User: What surface does this minibinder cover on the translation repressor RelE from Gallibacterium anatis?

Target: MAKFNLNAKNSFKRDAKKNLDLFFTAEWLEVINCLVNRISMPDKYCDHQLKGKLKVFRKCHVRPDLLLVYSVNEKLKQIELIRLASHSDLF

Starting binder: QNVFRQGFKLGLEILEEYVERVKDPKSPEFKRKIKRIREKLDDLTQEEMEKAYAELRAIARKLIRHERRRKRRRRRRRRRRRRRRRRRRRQ

Structure prediction before any mutation:
């Protein structure tokens, strides 16, 4: 059974429209498996906490040029999907 | 099992919403295929799941290509109308 549920924010859904085919790839499914089961991601996804005021968020590279920004809500047992975009589009 | 369903289900939901929004001539065909997969999602074997991934990925890629073509055609038509108006004013 999955420990956490996904909660896709509207910002993520807007980003997702540009990357519709991603959701049916091995990379996406592996990243989601790690998130919902609270398992460490393989190193290739470069998962890490953001700094400063954004430290509630984490990011990982679902593709080398495509970042997933997410947060973990421990009280609600949810993985909140925030953004899905290139580094330049995010920063 | 439940883990990959969450990632897959999210992808399906995003794809379904996109197909409903776009006015693509193949949208009715894509909607039927997506609905069939969604209705059987919990009962798919691993082999069936892999085939569904490939089919949904292909649909997503076709929709992305069609949207890019439609945007190019709109931009070309707008540019042509501007050029025609400039030529008529000069006459």
């Amino acid at each position: 059974m999955a420990k956490f549920n996904l909660n896709a924010k509207n910002s993520f859904k807007r980003d997702a429209k540009k990357n519709l085919d991603l959701f049916f790839t091995a990379e996406w499914l592996e990243v989601i498996n790690c998130l919902v089961n609270r398992i460490s991601m393989p190193d290739k996804y470069c998962d890490h906490q953001l700094k400063g005021k954004l430290k509630v968020f984490r990011k990982c590279h679902v593709r080398p040029d495509l970042l997933l920004v997410y947060s973990v809500n421990e009280k609600l047992k949810q993985i909140e999907l925030i953004r899905l975009a290139s580094h330049s589009d995010l920063f | 099992q439940n883990v990959f369903r969450q990632g897959f289900k999210l992808g399906l939901e995003i794809l379904e919403e996109y197909v409903e929004r776009v006015k693509d001539p193949k949208s009715p065909e894509f909607k039927r295929k997506i609905k069939r997969i969604r209705e059987k999602l919990d009962d798919l074997t691993q082999e069936e799941m892999e085939k569904a991934y490939a089919e949904l990925r292909a649909i997503a890629r076709k929709l992305i290509r069609h949207e890019r073509r439609r945007k190019r055609r709109r931009r070309r038509r707008r540019r042509r109308r501007r050029r025609r108006r400039r030529r008529r004013r000069r006459q």

Reply: The binder's first and third helices cover a patch running from the target's N-terminal strand, across the helix bearing Lys17 and the loop from Asn19 to Thr25, to the helix bearing Trp28 and Leu29. All structures and binding effects here are computed, not measured.

User: What does p.Tyr18Ile do in the binder's first helix?

Reply: It is predicted to impair binding. Isoleucine still meets target Lys17 and Leu20, but may cover them less well than a broad ring. The starting design remains the baseline.

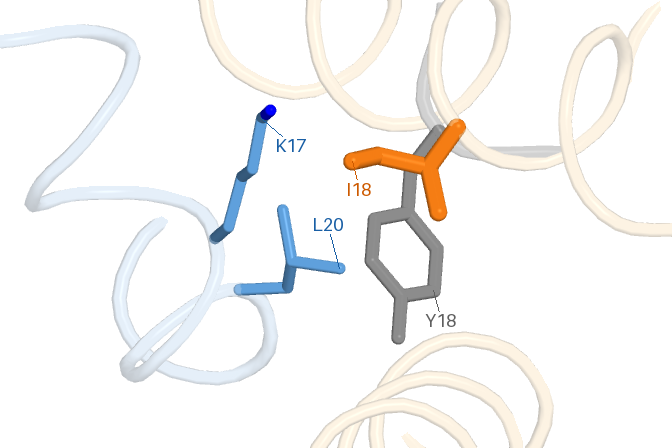
Substitution p.Tyr18Ile beside target Lys17 and Leu20, with the old side chain gray, the new one orange and target residues blue. Throughout, dashed lines are the polar contacts of just the one model drawn; the description keeps to bonds found in a majority of the models.

User: And p.Val3Ile, near the start of that helix?

Reply: Predicted binding is about the same. Valine touches target Asn33 and Val36, whereas isoleucine keeps only Asn33, and binder Gly7 loses its backbone hydrogen bond to target Trp28. Valine stays.

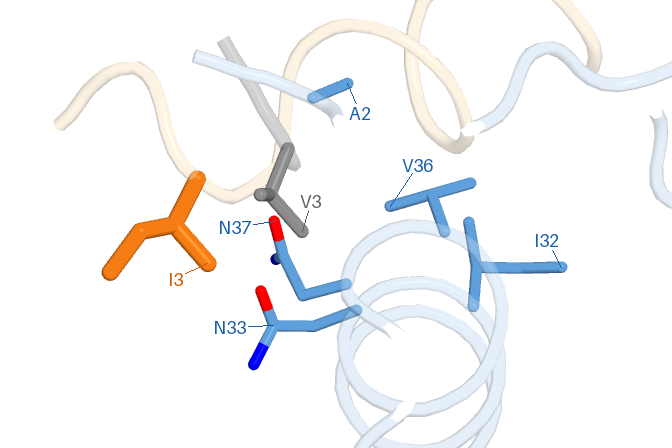
Substitution p.Val3Ile near target Asn33 and Val36.

User: What about p.Leu10Tyr, further along?

Reply: The modelled interaction gets weaker, so the mutant is dropped. Leucine rests against target Leu6, and tyrosine also reaches Phe12, Trp28 and Leu81. Hydrogen bonds disappear from binder Gln6 to the target's Phe4 and Leu6 backbone, and from binder Gly7 to target Trp28. The hydroxyl may be poorly suited to such nonpolar surroundings.

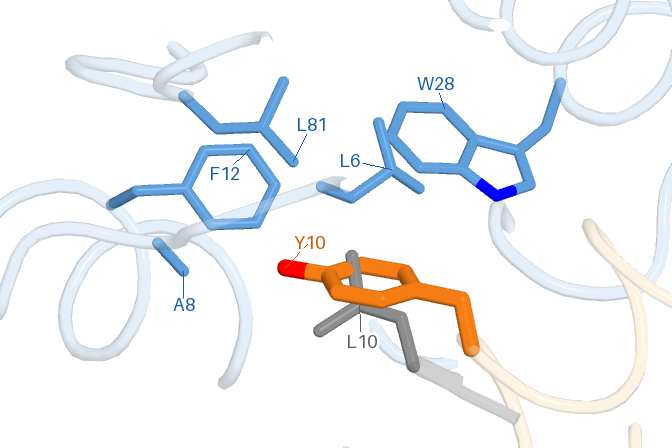
Substitution p.Leu10Tyr among target Leu6, Phe12, Trp28 and Leu81.

User: How does p.Leu12Ile compare?

Reply: It leaves predicted binding essentially unchanged and is not adopted. Either side chain only grazes target Phe24, so its branching probably matters little.

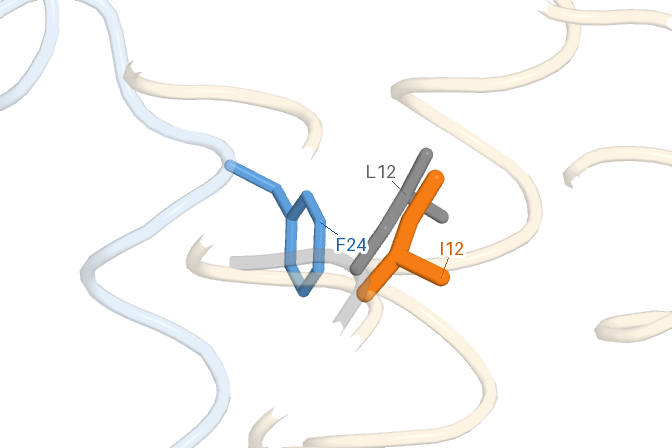
Substitution p.Leu12Ile near target Phe24.

User: What happens with p.Leu10Phe?

Reply: This is predicted to improve binding, and the mutant becomes the baseline. Beyond target Leu6, the ring reaches Ala8, Phe12, Phe23, Trp28 and Leu81, while binder Ile64 gains target Asn19 and Asp21. The same hydrogen bonds vanish as with tyrosine, which suggests that the difference lies in the hydroxyl: this hydrophobic pocket seems to suit a plain ring.

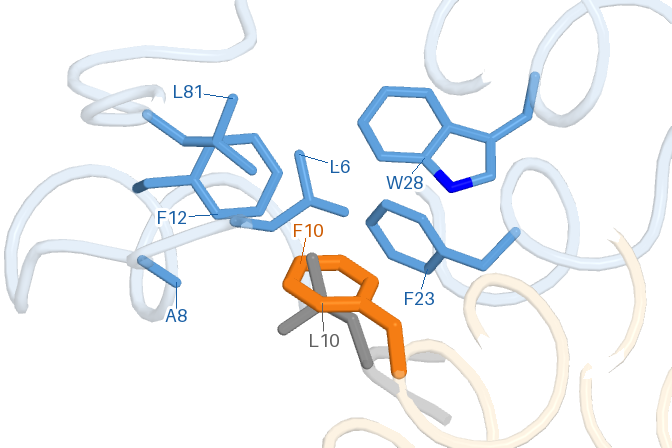
Substitution p.Leu10Phe among target Leu6, Ala8, Phe12, Phe23, Trp28 and Leu81.

User: And p.Tyr18Arg on that baseline?

Reply: Predicted binding is weaker, and tyrosine stays. Arginine keeps target Lys17 and Leu20 and adds a hydrogen bond to the Lys17 backbone, while binder Ile64 loses target Asn19. Losing the tyrosine and placing a positive charge beside lysine may outweigh the new bond.

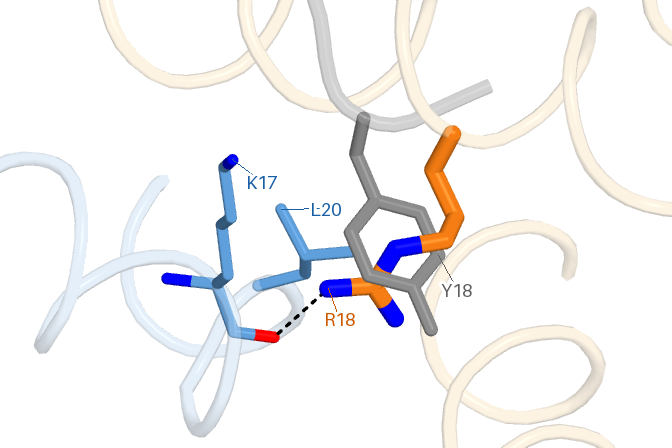
Substitution p.Tyr18Arg beside target Lys17 and Leu20.

User: What does p.Phe10Asp do?

Reply: The modelled interaction gets much weaker, so it is rejected. Aspartate gives up the ring's pocket contacts and merely brushes target Leu6. A short, charged side chain probably leaves the hydrophobic pocket unfilled.

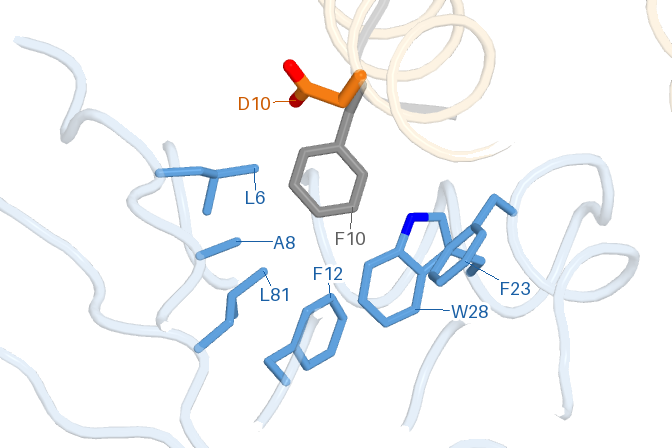
Substitution p.Phe10Asp near target Leu6, Phe12 and Trp28.

User: How about p.Ile14Phe, one helical turn on?

Reply: It is predicted to impair binding. Isoleucine lies against target Phe23, and phenylalanine adds Phe12, Lys13 and Ala16. The extra contacts do not explain the loss, though the ring could be too bulky here. Isoleucine is retained.

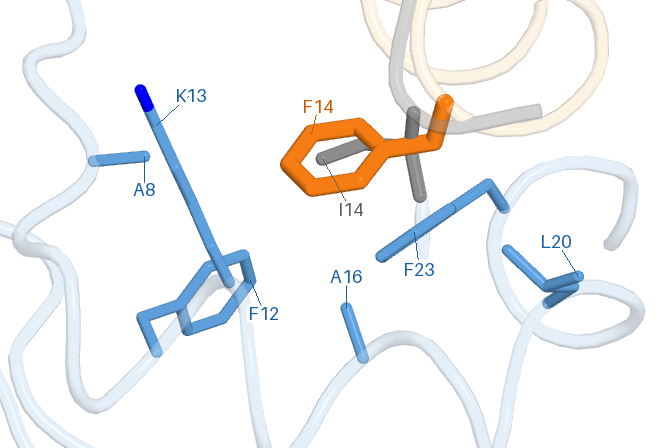
Substitution p.Ile14Phe near target Phe12, Lys13, Ala16 and Phe23.

User: And p.Gly7Val?

Reply: Predicted binding is stronger, making this mutant the baseline. Glycine only skims target Phe23, Leu29 and Ile32, whereas valine nestles against Leu29 and Ile32. It plausibly fills a nonpolar gap, although binder Tyr53 loses its own contact with target Leu29.

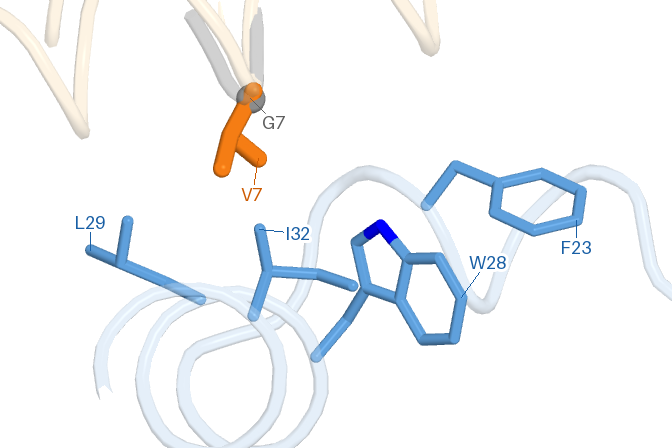
Substitution p.Gly7Val beside target Leu29 and Ile32.

User: What comes of p.Phe10Met?

Reply: The modelled interaction weakens, and phenylalanine stays. Methionine holds target Phe12, Trp28 and Leu81 but loses Leu6, Ala8 and Phe23. Though hydrophobic, its slender chain seems to fill less of the pocket.

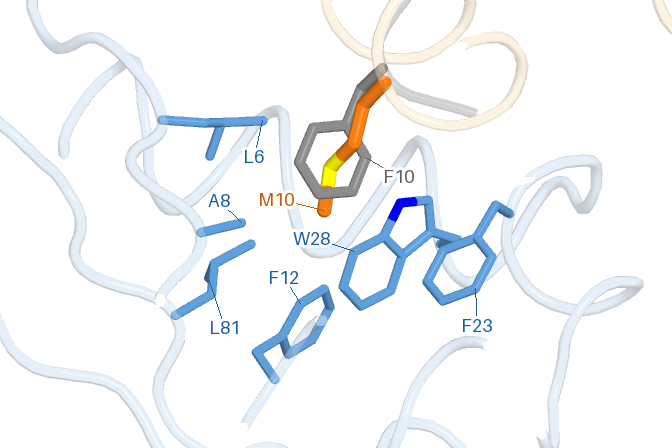
Substitution p.Phe10Met among target Leu6, Ala8, Phe12, Phe23, Trp28 and Leu81.

User: What about p.Ala60Gly together with p.Lys71Glu, both in the third helix?

Reply: The pair is predicted to improve binding, and both enter the baseline. Alanine sits against target Leu20, Asp21 and Phe24, while glycine only grazes the first two. Binder Arg57 gains target Asp21 and binder Ile64 gains target Lys18, but binder Ile14 loses target Ala16. Position 71 makes no lasting target contact with either residue. Glycine might let the helix settle closer, or glutamate might ease the binder's heavy positive charge, but neither can be credited alone.

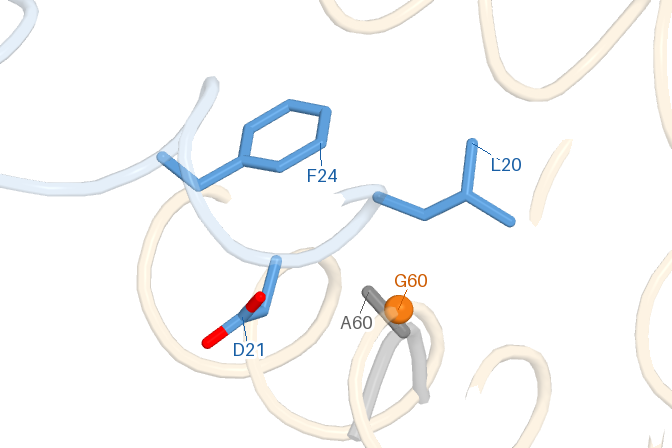
Substitution p.Ala60Gly beside target Leu20, Asp21 and Phe24.

User: How does p.Tyr18Val fare?

Reply: Predicted binding is far weaker, so it is discarded. Valine still touches target Lys17 and Leu20, but binder Tyr53 loses its hydrogen bond to the target's Thr25 backbone. Shorter even than isoleucine, valine probably covers too little.

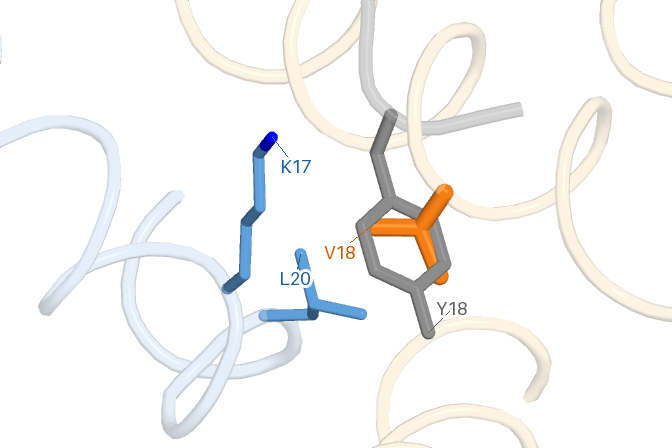
Substitution p.Tyr18Val beside target Lys17 and Leu20.

User: And p.Gly60Leu?

Reply: It is predicted to impair binding severely, and glycine stays. Leucine presses on target Leu20 and Phe24, where glycine left room. In the first helix, binder Leu15 loses target Leu20, binder Tyr18 loses target Lys17, and binder Glu17 loses its salt bridge to target Lys13. The added bulk may wedge the partners apart.

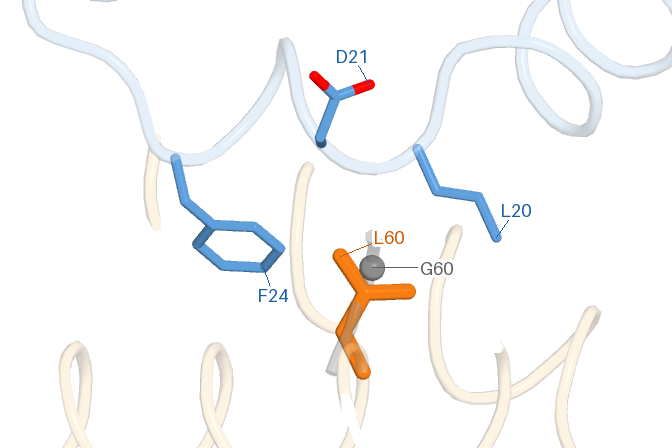
Substitution p.Gly60Leu beside target Leu20, Asp21 and Phe24.

User: What does p.Leu63Val do, a turn further along?

Reply: The modelled interaction gets weaker. Both residues contact target Leu20, but the salt bridge between binder Glu17 and target Lys13 disappears. Valine's shorter reach and lower helix propensity might loosen the fit. Leucine is kept.

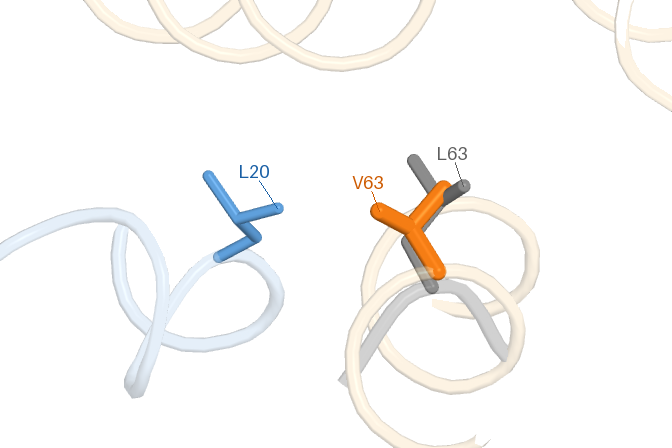
Substitution p.Leu63Val beside target Leu20.

User: What about p.Phe4Val in the first helix with p.Arg57Met in the third?

Reply: Together they make predicted binding much weaker, and neither is kept. Valine scarcely reaches target Leu29, which phenylalanine lay against. Methionine retains target Phe24 but loses arginine's hydrogen bond to that residue's backbone and its contact with Asp21. Binder Tyr53, Arg61 and Leu63 also lose target Thr25, Asp21 and Leu20, respectively. Either substitution, or both, could be responsible.

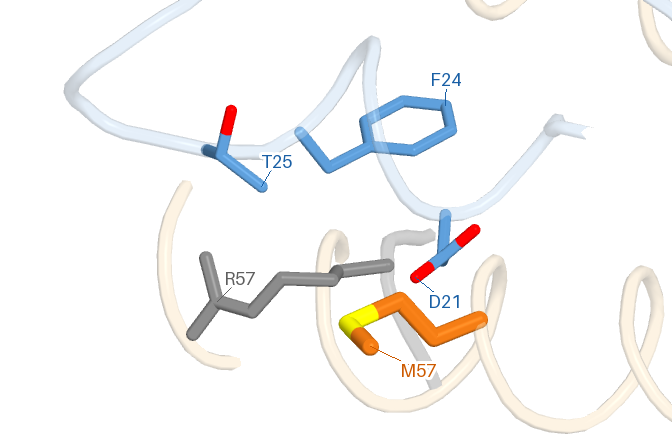
Substitution p.Arg57Met beside target Asp21, Phe24 and Thr25.

User: And p.Tyr18Phe?

Reply: This is predicted to impair binding, so tyrosine remains. The ring keeps target Lys17 and Leu20, while binder Tyr53 loses its hydrogen bond to the target's Thr25 backbone. Both ring and hydroxyl appear to matter at position 18, though no contact reveals the hydroxyl's role.

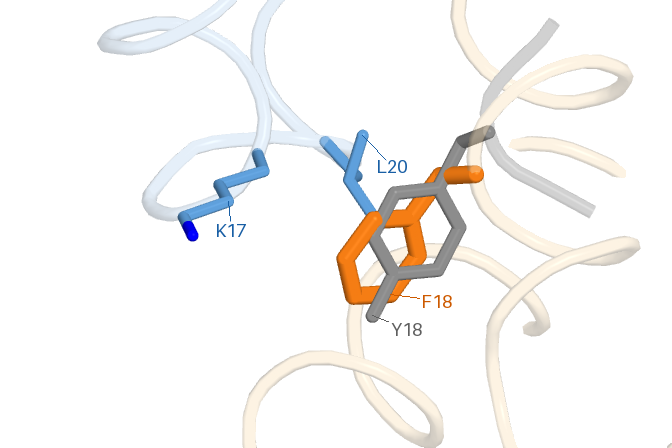
Substitution p.Tyr18Phe beside target Lys17 and Leu20.

User: How does p.Leu15Ile do?

Reply: The modelled interaction is about as strong as before, and the baseline stands. Isoleucine keeps target Phe24 and loses Leu20, apparently at little cost.

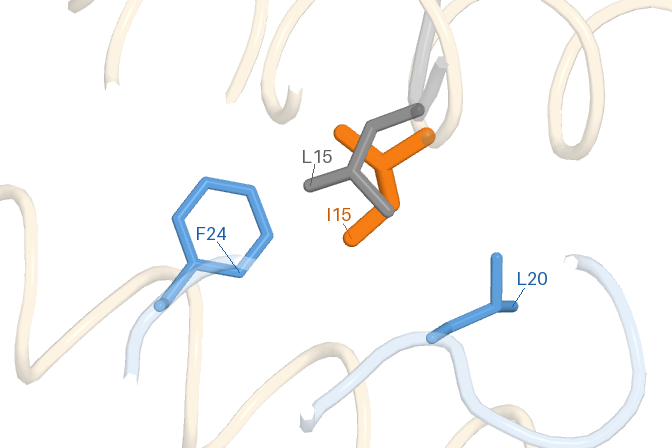
Substitution p.Leu15Ile near target Leu20 and Phe24.

User: What happens with p.Leu56Phe, in the third helix?

Reply: Predicted binding becomes far weaker, and leucine stays. Both side chains meet target Phe24. The binder gains some contacts, including hydrogen bonds near the target's N-terminus, but binder Phe10, Leu15 and Tyr53 lose target Trp28, Leu20 and Phe24, respectively. The larger ring probably pushes neighboring contacts out of place.

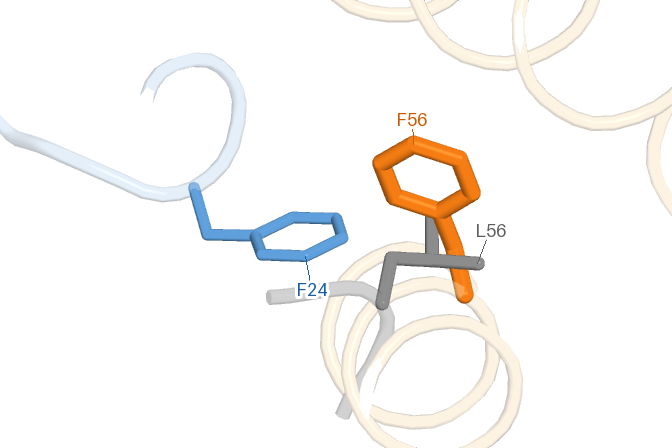
Substitution p.Leu56Phe beside target Phe24.

User: Which design comes out best overall?

Reply: The one carrying p.Gly7Val, p.Leu10Phe, p.Ala60Gly and p.Lys71Glu. Its predicted binding is far stronger than the starting design's, and its interface is modelled with confidence.

Final binder: QNVFRQVFKFGLEILEEYVERVKDPKSPEFKRKIKRIREKLDDLTQEEMEKAYAELRAIGRKLIRHERRRERRRRRRRRRRRRRRRRRRRQ

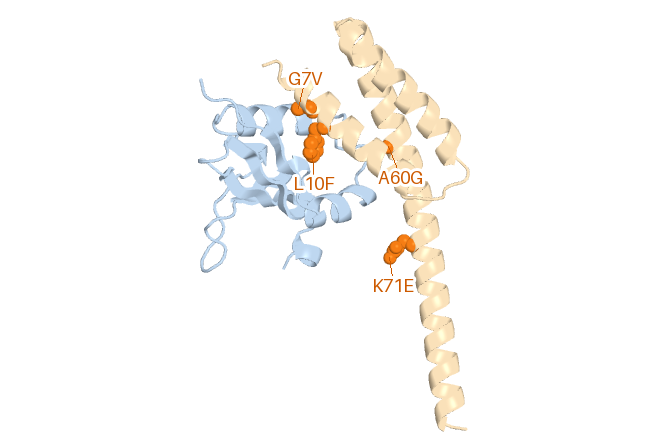
The final complex, with the target pale blue, the binder pale orange and side chains that differ from the start as orange spheres.

User: So what does this target want from a binder?

Reply: The predictions favor closely fitted hydrophobic side chains on the first helix. Binder position 10 does best with phenylalanine in the pocket around target Phe12, Phe23 and Trp28, position 7 with valine against target Leu29 and Ile32, and position 14 with isoleucine against target Phe23. Position 18 prefers tyrosine over target Lys17 and Leu20. Positions 3, 12 and 15 tolerate isoleucine.

Along the target's Leu20 to Thr25 loop, they favor leucine at binder positions 56 and 63 and a very small residue at 60, with glycine's benefit seen only alongside Glu71. Binder Tyr53 and Arg57 hydrogen bond to that loop's backbone, and binder Glu17 and Glu67 pair with target Lys13 and Lys17, though none of these is tested alone.

The predictions argue against a charge or hydroxyl at binder position 10, extra bulk at 14, 56 or 60, and replacing Phe4 and Arg57 together. Added contacts appear to help only when the side chain suits the site in both size and polarity.